Engineer: The target is the NADH:ubiquinone oxidoreductase intermediate-associated protein 30 domain-containing protein from Roseobacteraceae: MAFDLAEDAGGWTGLELDVYGNDERYDLRLRTTRLTRAWQSFRTEFVATAAWTTIKVPFDALEAYRTDASFDASELRRVGVVAVGREFAVDVAVSGVRLY

The starting nanobody, numbered sequentially, is: QLQLQESGPGLVKPSETLSLTCTVSGGSVSDRNYIWGWIRQPPGKGLEWIGHIIGVKVTTYNPSLENRVTISVDTSKNQFSLKLSSVTAADTAVYYCARGDADRPKLGELYFDYRGQGTLVTVSS

Here is the predicted structure of the unmutated complex.
Amino acid sequence: MAFDLAEDAGGWTGLELDVYGNDERYDLRLRTTRLTRAWQSFRTEFVATAAWTTIKVPFDALEAYRTDASFDASELRRVGVVAVGREFAVDVAVSGVRLY
Amino acid sequence: QLQLQESGPGLVKPSETLSLTCTVSGGSVSDRNYIWGWIRQPPGKGLEWIGHIIGVKVTTYNPSLENRVTISVDTSKNQFSLKLSSVTAADTAVYYCARGDADRPKLGELYFDYRGQGTLVTVSS
């Protein structure tokens, strides 16, 4: 699943998400306007617990995936949640996305 | 092999910040295959999950703790820490640091497969 971010994230520390999952590992993938290919992102991992929890992801925890571009929060436009690791049934809900 | 040892003050005054450190040996706090977390058990009650950290920087917290909690990692000392601000007598508990497998399905209400021996923290005037 993915969300467009309309707000300018420049000057902020990171993202907070409210998540209810299935105790599986997921990727948080961020896309910025300077990325040119669909498979490029800035990413990190989290565990989506089987309860509503708040996940805090600082921008400096992100690593570039298949790009040499640097992450620039002012260019952030899209946030996605993607299953990673072993095969499993994807079952994750996101109810809030906030800057902090 | 893997050992987790809690350290920190056993007595904290109300309204102050509870601060604990977990020293990890036989493993690495930066290993992305694991989550590193804190649980607590108030006297006569069940275990309560506080939160965890993965990838050194990505944290997940129990919402009942009202953003009073901070979990952090010191990779140079192979430690992770808990800070719980604005404590009251309700925060008196045995606190455990713990490790969980980031790829394992949930174990019901247990998110962790290893924990330390625990340290009692009393909040008292």
């Amino acid at each position: 699943m993915a969300f467009d971010l309309a707000e300018d994230a420049g000057g902020w520390t990171g993202l907070e998400l409210d998540v209810y999952g299935n105790d599986e590992r997921y990727d948080l993938r961020l896309r910025t306007t300077r990325l040119t290919r669909a498979w490029q992102s800035f990413r990190t991992e989290f565990v989506a617990t089987a309860a509503w929890t708040t996940i805090k992801v600082p921008f400096d925890a992100l690593e570039a995936y298949r790009t040499d571009a640097s992450f620039d929060a002012s260019e952030l436009r899209r946030v996605g949640v993607v299953a990673v690791g072993r095969e499993f049934a994807v079952d994750v809900a996101v109810s809030g996305v906030r800057l902090y | 092999q893997l050992q987790l040892q809690e350290s920190g003050p056993g007595l904290v005054k109300p309204s102050e910040t509870l601060s604990l450190t977990c020293t990890v040996s036989g493993g690495s706090v930066s290993d992305r295959n694991y989550i590193w977390g804190w649980i607590r058990q108030p006297p006569g009650k069940g275990l309560e999950w506080i939160g965890h950290i993965i990838g050194v920087k990505v944290t997940t917290y129990n919402p009942s703790l009202e953003n009073r909690v901070t979990i952090s990692v010191d990779t140079s000392k192979n430690q992770f820490s808990l800070k719980l601000s604005s404590v009251t007598a309700a925060d008196t508990a045995v606190y455990y640091c713990a490790r969980g497998d980031a790829d394992r399905p949930k174990l019901g209400e247990l998110y962790f497969d290893y924990r330390g021996q625990g340290t009692l923290v009393t909040v008292s005037s």

Analyst: Every structure and binding effect here is computed rather than measured.

Engineer: The starting binder has no reliable pose to show contacts. Are Ile35 to Leu, Ile54 to Leu and Thr59 to Gln an upgrade?

Analyst: Yes, a predicted upgrade, and this mutant becomes the template for further substitutions. Leu35 grazes target Val47, Leu54 rests against target Glu45 and Phe46, and Gln59 forms a backbone-to-backbone hydrogen bond with target Lys56. Packing and strand pairing may settle the pose together.

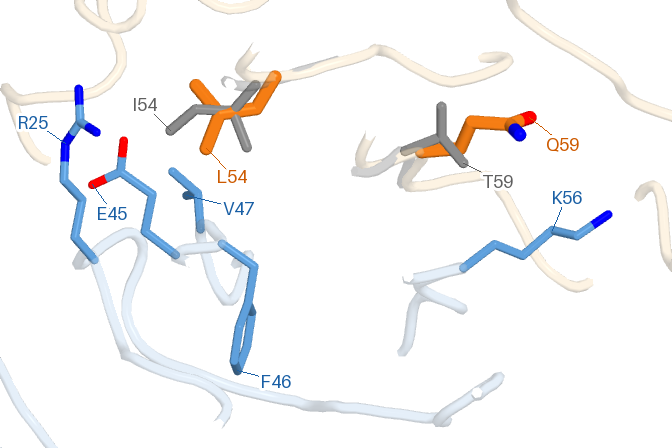
Ile54 to Leu and Thr59 to Gln, old side chains gray and new orange, with target Glu45, Phe46 and Lys56 in blue. Dashes in these pictures mark polar contacts in a single prediction; the text goes by what most predictions agree on, which may be fewer bonds.

Engineer: Evaluate Leu54 to Tyr, Val58 to Thr and Gln59 to Glu. Leu54 and Gln59 hold those contacts, while Val58 skims target residues including Thr44 and Val57.

Analyst: The mutant probably underperforms the template by far. No credible pose emerges, so the cause is unclear.

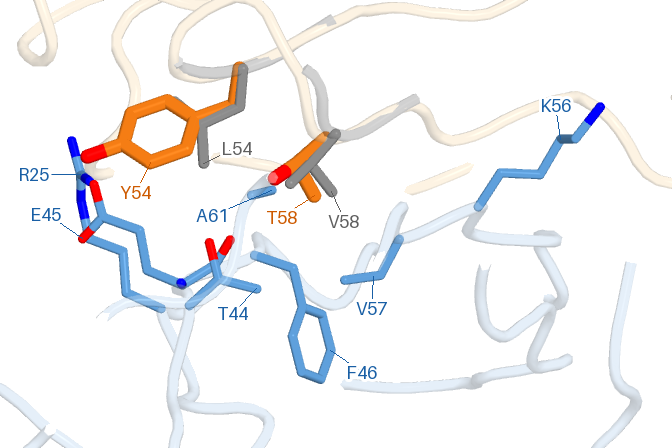
Leu54 to Tyr and Val58 to Thr, overlaid on the template's pose near target Thr44, Phe46 and Val57.

Engineer: Are Val58 to Tyr, Thr60 to Ile and Tyr61 to Asn bad news? Val58 makes glancing contacts, and Thr60 lies against target Thr53 and Ile55. Tyr61 pairs backbones with target Thr54, hydrogen-bonds to target Glu16 and leans on target Lys56.

Analyst: Yes, predicted binding suffers badly, with no dependable pose. Larger side chains at 58 and 60 may crowd the paired strands.

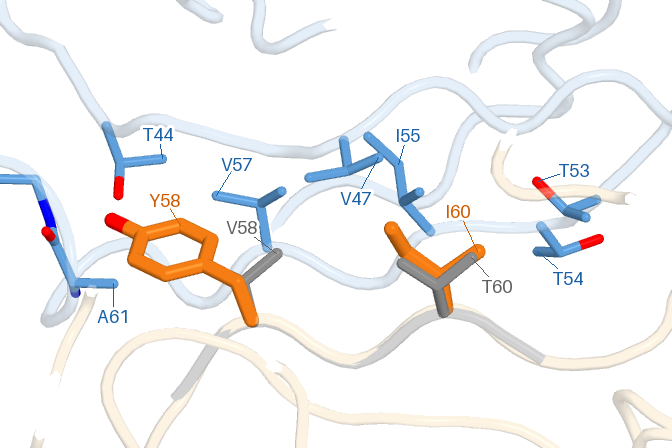
Val58 to Tyr and Thr60 to Ile, overlaid on the template's pose near target Thr53, Ile55 and Val57.

Engineer: Are Val56 to Thr, Asp103 to Asn and Pro105 to Val likely to hurt? Val56 has no lasting contact, Asp103 forms a salt bridge with target Arg25, and Pro105 brushes target Asp23.

Analyst: No, they should actually help, and all three are kept. Thr56 stays free, Asn103 hydrogen-bonds to target Arg25, Val105 meets target Asp23, and Val58 settles onto target Val57. Closer packing may explain the gain.

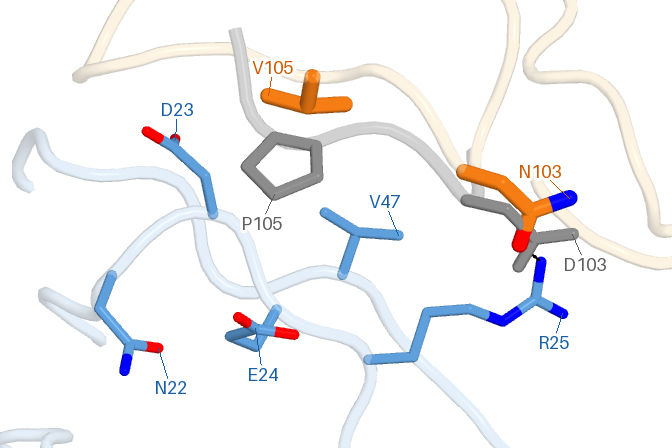
Pro105 to Val and Asp103 to Asn, with target Asp23 and Arg25.

Engineer: Do Arg32 to His, Leu54 to Ser and Gln59 to Tyr improve on the template? Arg32 has a backbone hydrogen bond to target Arg25, Leu54 contacts target Phe46, and Gln59 pairs with target Lys56.

Analyst: No, they are a steep predicted downgrade, leaving the pose uncertain. Small, polar serine may forfeit leucine's packing, but its effect isn't isolated.

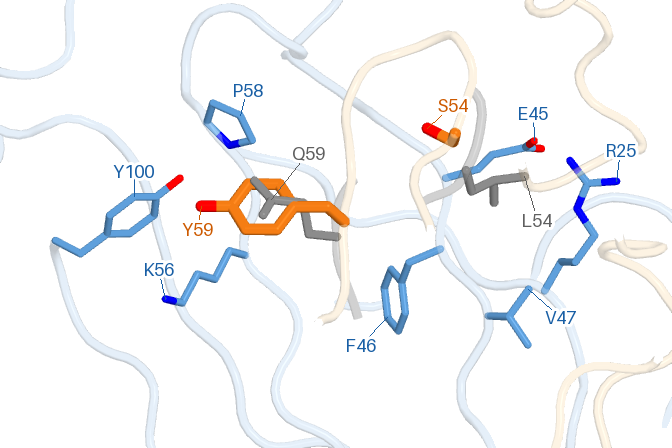
Gln59 to Tyr and Leu54 to Ser, with target Phe46 and Lys56.

Engineer: Evaluate Arg32 to Ser, Leu54 to Ile and Thr60 to Asp. Arg32 and Leu54 have those same partners, and Thr60 sits against target Thr53 and Ile55.

Analyst: This probably falls far below the template, and no convincing pose remains. A charge beside hydrophobic target Ile55 is one possible cost.

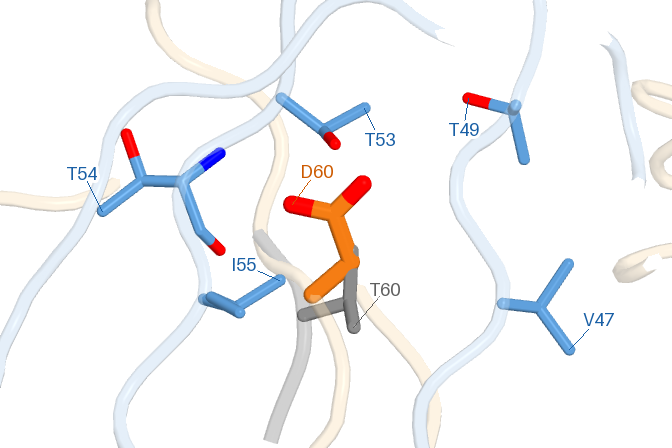
Thr60 to Asp, overlaid on the template's pose near target Thr53 and Ile55.

Engineer: Are Lys57 to Arg, Gln59 to Thr and Asn103 to Glu bad news? The old residues contact target Ala61, Lys56 and Arg25, respectively.

Analyst: Yes, modelled binding suffers heavily. With no trustworthy pose, the contacts can't say why.

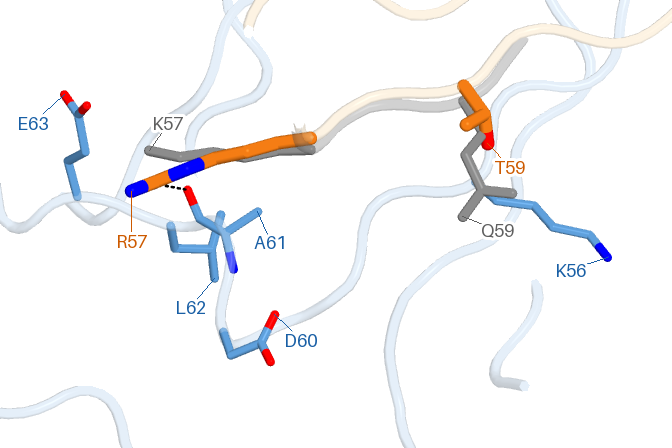
Lys57 to Arg and Gln59 to Thr, with target Lys56, Asp60 and Ala61.

Engineer: Is Lys57 to Arg alone likely to hurt, given that the lysine rests on target Ala61?

Analyst: Yes, it likely hurts. Arg57 bonds to the backbone of target Ala61 and forms a salt bridge with target Glu63, but binder Pro63 loses its packing against target Trp52. That loss may outweigh the new bonds.

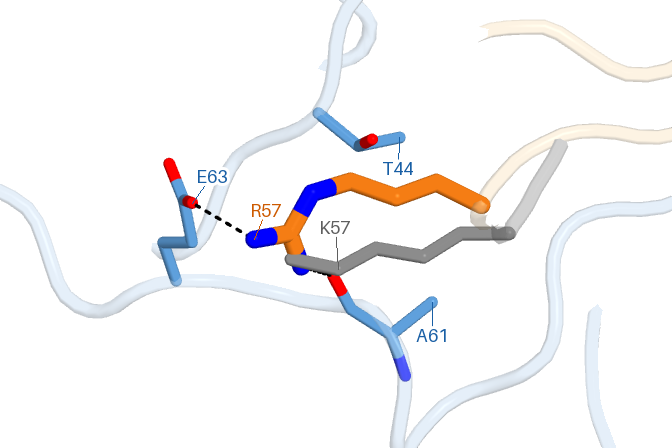
Lys57 to Arg, with target Ala61 and Glu63.

Engineer: Is Lys57 to Arg an upgrade alongside Gly55 to Ser and Leu107 to Trp? Lys57 contacts target Ala61, Gly55 has no regular partner, and Leu107 grazes target Asp23.

Analyst: Yes, it's a predicted upgrade and the new template. Ser55 stays free, while Arg57 forms a salt bridge with target Asp60. Trp107 lies against target Ala50 and Ala51, with a backbone hydrogen bond to target Asp23. Gln59 gains packing on target Lys56, and binder Asn67 bonds to target Glu16 and Lys56, although Arg32 and Leu54 let go of target Arg25 and Phe46. Since Arg57 alone fares worse, its companions probably matter, perhaps through tryptophan's broad ring.

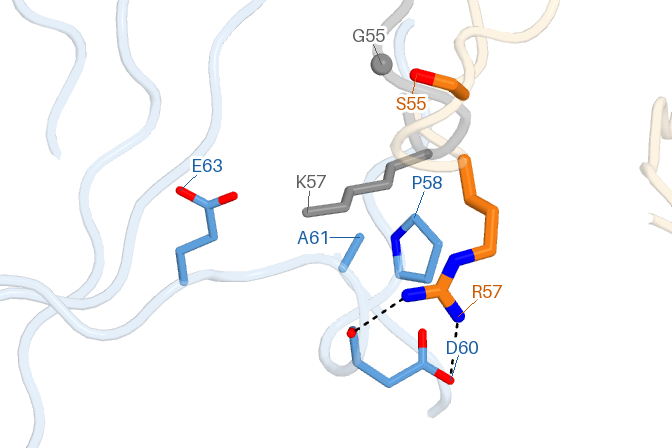
Lys57 to Arg and Gly55 to Ser, with target Asp60 and Ala61.

Engineer: Evaluate Tyr61 to Gln. The tyrosine pairs backbones with target Thr54 and leans on target Lys56.

Analyst: It probably matches the template, which keeps Tyr61. Glutamine preserves both contacts, suggesting the ring is dispensable, though Gln59's packing and Asn67's bond with target Lys56 disappear.

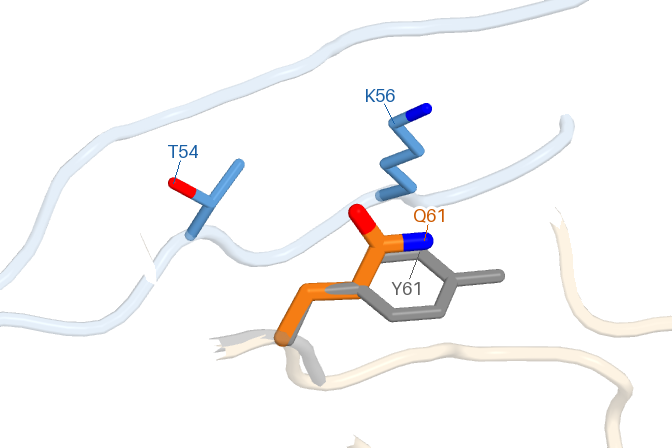
Tyr61 to Gln, with target Thr54 and Lys56.

Engineer: Are Gln59 to Thr, Thr60 to Asn and Trp107 to Leu bad news? Gln59 holds target Lys56, Thr60 meets target Thr53 and Ile55, and Trp107 reaches target Asp23, Ala50 and Ala51.

Analyst: Yes, predicted binding drops sharply. The pose shifts, although Thr59 keeps the backbone pairing and Asn60 adds hydrogen bonds to target Val47 and Thr53. Leu107 only skims target Asp23, and lost packing at 59, 105 and 107 may contribute.

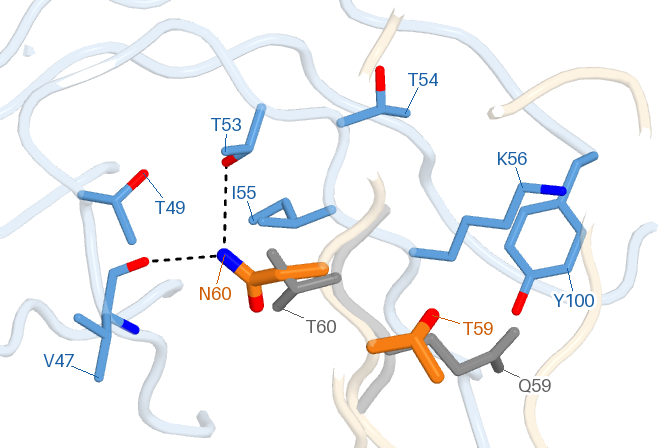
Thr60 to Asn and Gln59 to Thr, with target Val47, Thr53 and Lys56.

Engineer: Is Tyr61 to Glu likely to hurt, where tyrosine contacts target Thr54 and Lys56?

Analyst: Yes, it likely does, despite retained backbone pairing and a new salt bridge with target Lys56. Binder Asn67 and Trp107 each lose a hydrogen bond. Since neutral glutamine is tolerated, stripping water from the charge may cost more than the bridge repays.

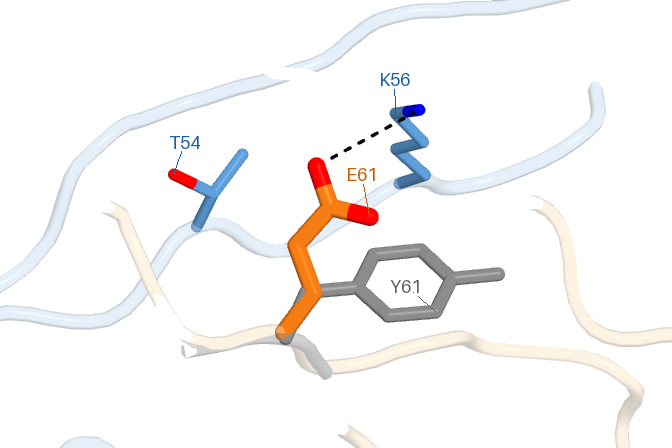
Tyr61 to Glu, with target Thr54 and Lys56.

Engineer: Is Gln59 to Thr an upgrade by itself? Glutamine both pairs with and packs against target Lys56.

Analyst: No, it's a large predicted downgrade, with no reliable pose. The side chain seems to matter even though the hydrogen bond uses the backbone. Short, branched threonine may lack the reach to pack.

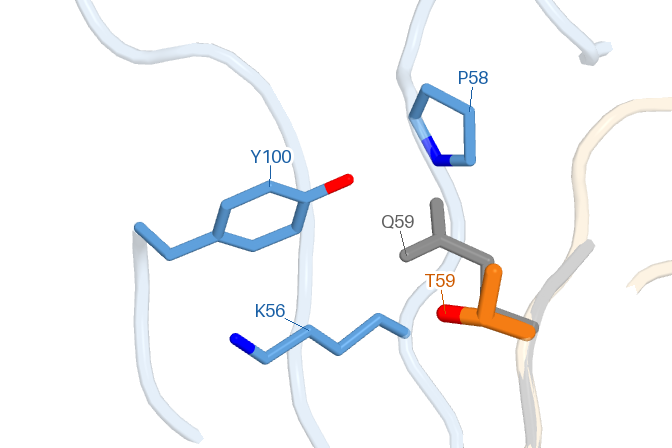
Gln59 to Thr, with target Lys56, Pro58 and Tyr100.

Engineer: Evaluate Arg57 to Tyr, Thr60 to His and Ala102 to Asp. Arg57 bridges to target Asp60, Thr60 meets target Thr53 and Ile55, and Ala102 brushes target Arg25.

Analyst: The mutant probably underperforms severely, and its placement is unresolved. Removing the salt bridge and crowding position 60 are plausible causes.

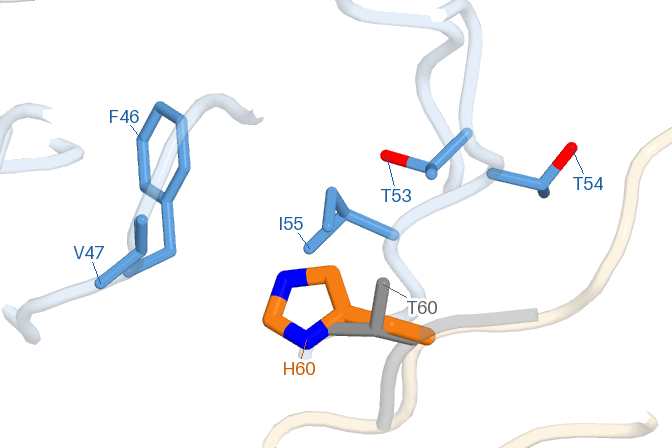
Thr60 to His, overlaid on the template's pose near target Thr53 and Ile55.

Engineer: Is Asn103 to Trp bad news? The asparagine now only grazes target Arg25.

Analyst: No, good news: predicted binding rises, and Trp103 joins the template. It spreads across target Arg25 and Glu45, while Val105 gains target Thr49. An aromatic face suits arginine's flat charged group, which may outweigh contacts lost at binder Asn67 and Trp107.

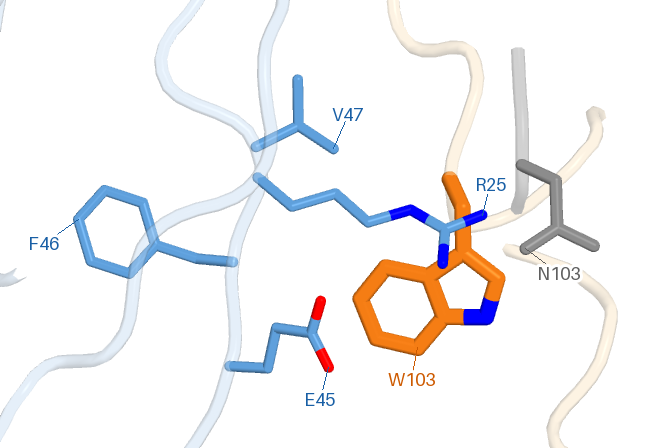
Asn103 to Trp, with target Arg25 and Glu45.

Engineer: Would Arg57 to Phe, Gln59 to Ile and Thr60 to Asp hurt? The old residues span target Asp60, Lys56, Ile55 and Thr53.

Analyst: Yes, they likely hurt greatly, leaving no credible pose. A lost salt bridge, branching at 59 and charge at 60 could each contribute.

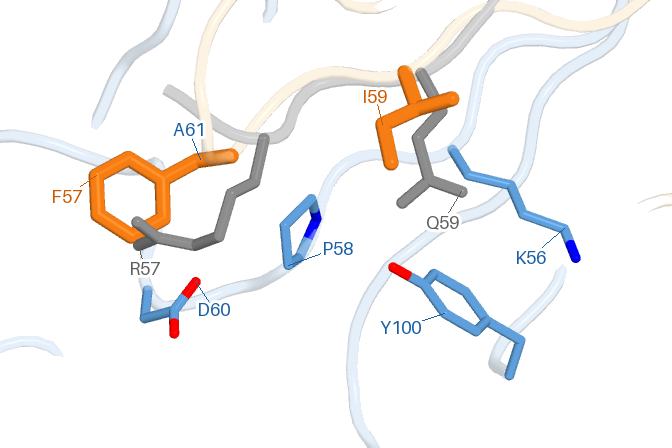
Arg57 to Phe and Gln59 to Ile, overlaid on the template's pose near target Lys56 and Asp60.

Engineer: Is Trp103 to Asp an upgrade, replacing the ring over target Arg25 and Glu45?

Analyst: No, it's a major predicted downgrade. Asp103 forms a salt bridge with target Arg25, but this site apparently rewards broad packing more than charge pairing.

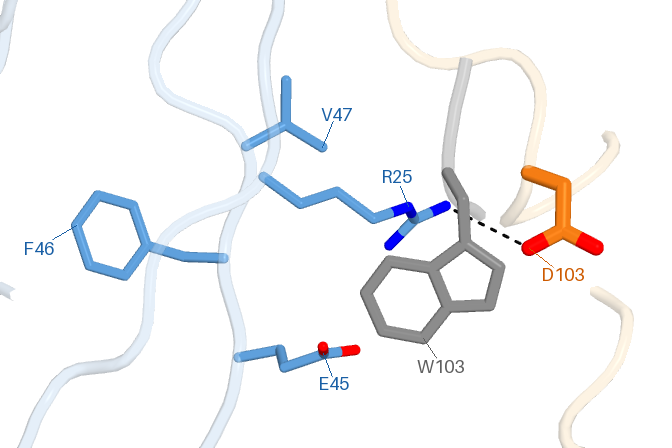
Trp103 to Asp, with target Arg25 and Glu45.

Engineer: Evaluate Thr56 to Val, Gln59 to Thr and Thr60 to Ser. Thr56 skims target Thr44 and Ala61, Gln59 holds target Lys56, and Thr60 meets target Thr53 and Ile55.

Analyst: It probably underperforms the template. Val56 has no steady partner, Thr59 keeps only the backbone bond, and Ser60 makes faint contact. Thinner packing, also at Trp103 and Val105, may outweigh binder Arg32's new salt bridge with target Glu45.

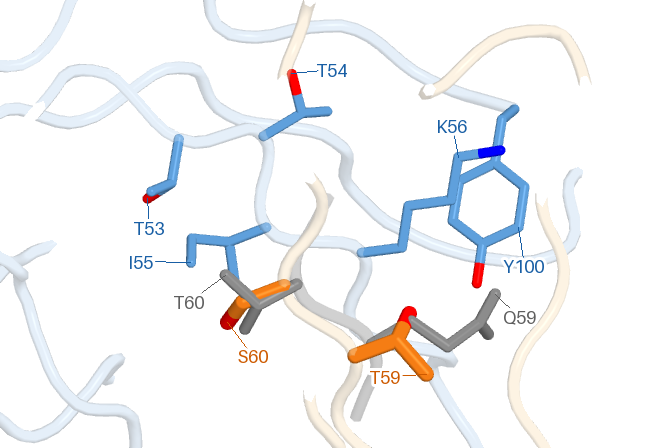
Gln59 to Thr and Thr60 to Ser, with target Thr53, Ile55 and Lys56.

Engineer: Is Leu54 to Trp bad news? The leucine just brushes target Glu45.

Analyst: Yes, computed binding suffers. Trp54 lies against target Arg25 and Val47, but Trp103 loses target Glu45 and Val105 loses target Thr49. The two rings may compete for one patch.

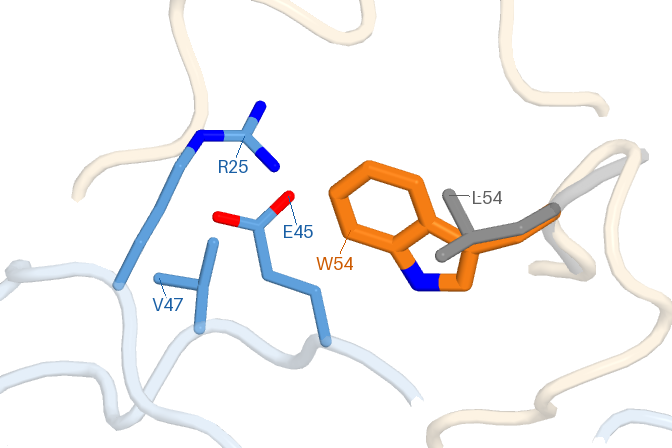
Leu54 to Trp, with target Arg25, Glu45 and Val47.

Engineer: Which design comes out best overall?

Analyst: The template that gains Trp103, predicted to bind far better than the start. It also carries Leu35, Leu54, Ser55, Thr56, Arg57, Gln59, Val105 and Trp107: QLQLQESGPGLVKPSETLSLTCTVSGGSVSDRNYLWGWIRQPPGKGLEWIGHILSTRVQTYNPSLENRVTISVDTSKNQFSLKLSSVTAADTAVYYCARGDAWRVKWGELYFDYRGQGTLVTVSS

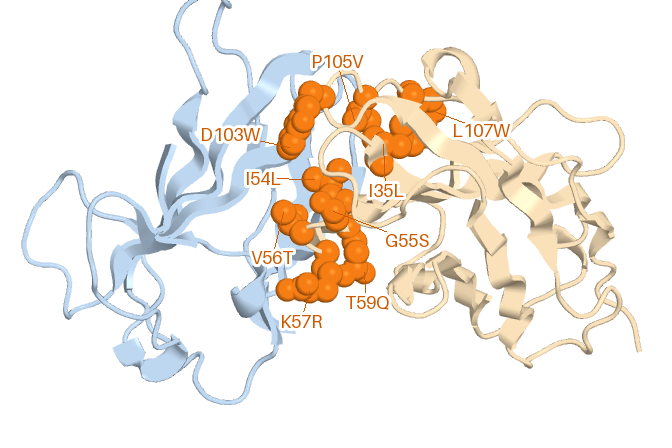
The whole final complex, target pale blue and binder pale orange, with side chains that differ from the start as orange spheres.

Engineer: What does this target want from a binder?

Analyst: The predictions favor a CDR2 that pairs its backbone with target Lys56 and Thr54, using glutamine at 59 and uncharged tyrosine or glutamine at 61. Compact Val58 and Thr60 pack alongside, though neither is varied alone. Arg57 reaches target Asp60 when introduced with Ser55 and Trp107, and framework Trp49 and Pro63 cover the patch at target Trp52 and Thr53.

In CDR3, they favor broad packing: Trp103 on target Arg25 and Glu45, Val105 on target Val47 and Thr49, Lys106 on target Asp23, and Trp107 on target Ala51 and Thr53. They disfavor threonine at 59, glutamate at 61, aspartate at 103 and tryptophan at 54, and they argue against trading existing packing for a new salt bridge.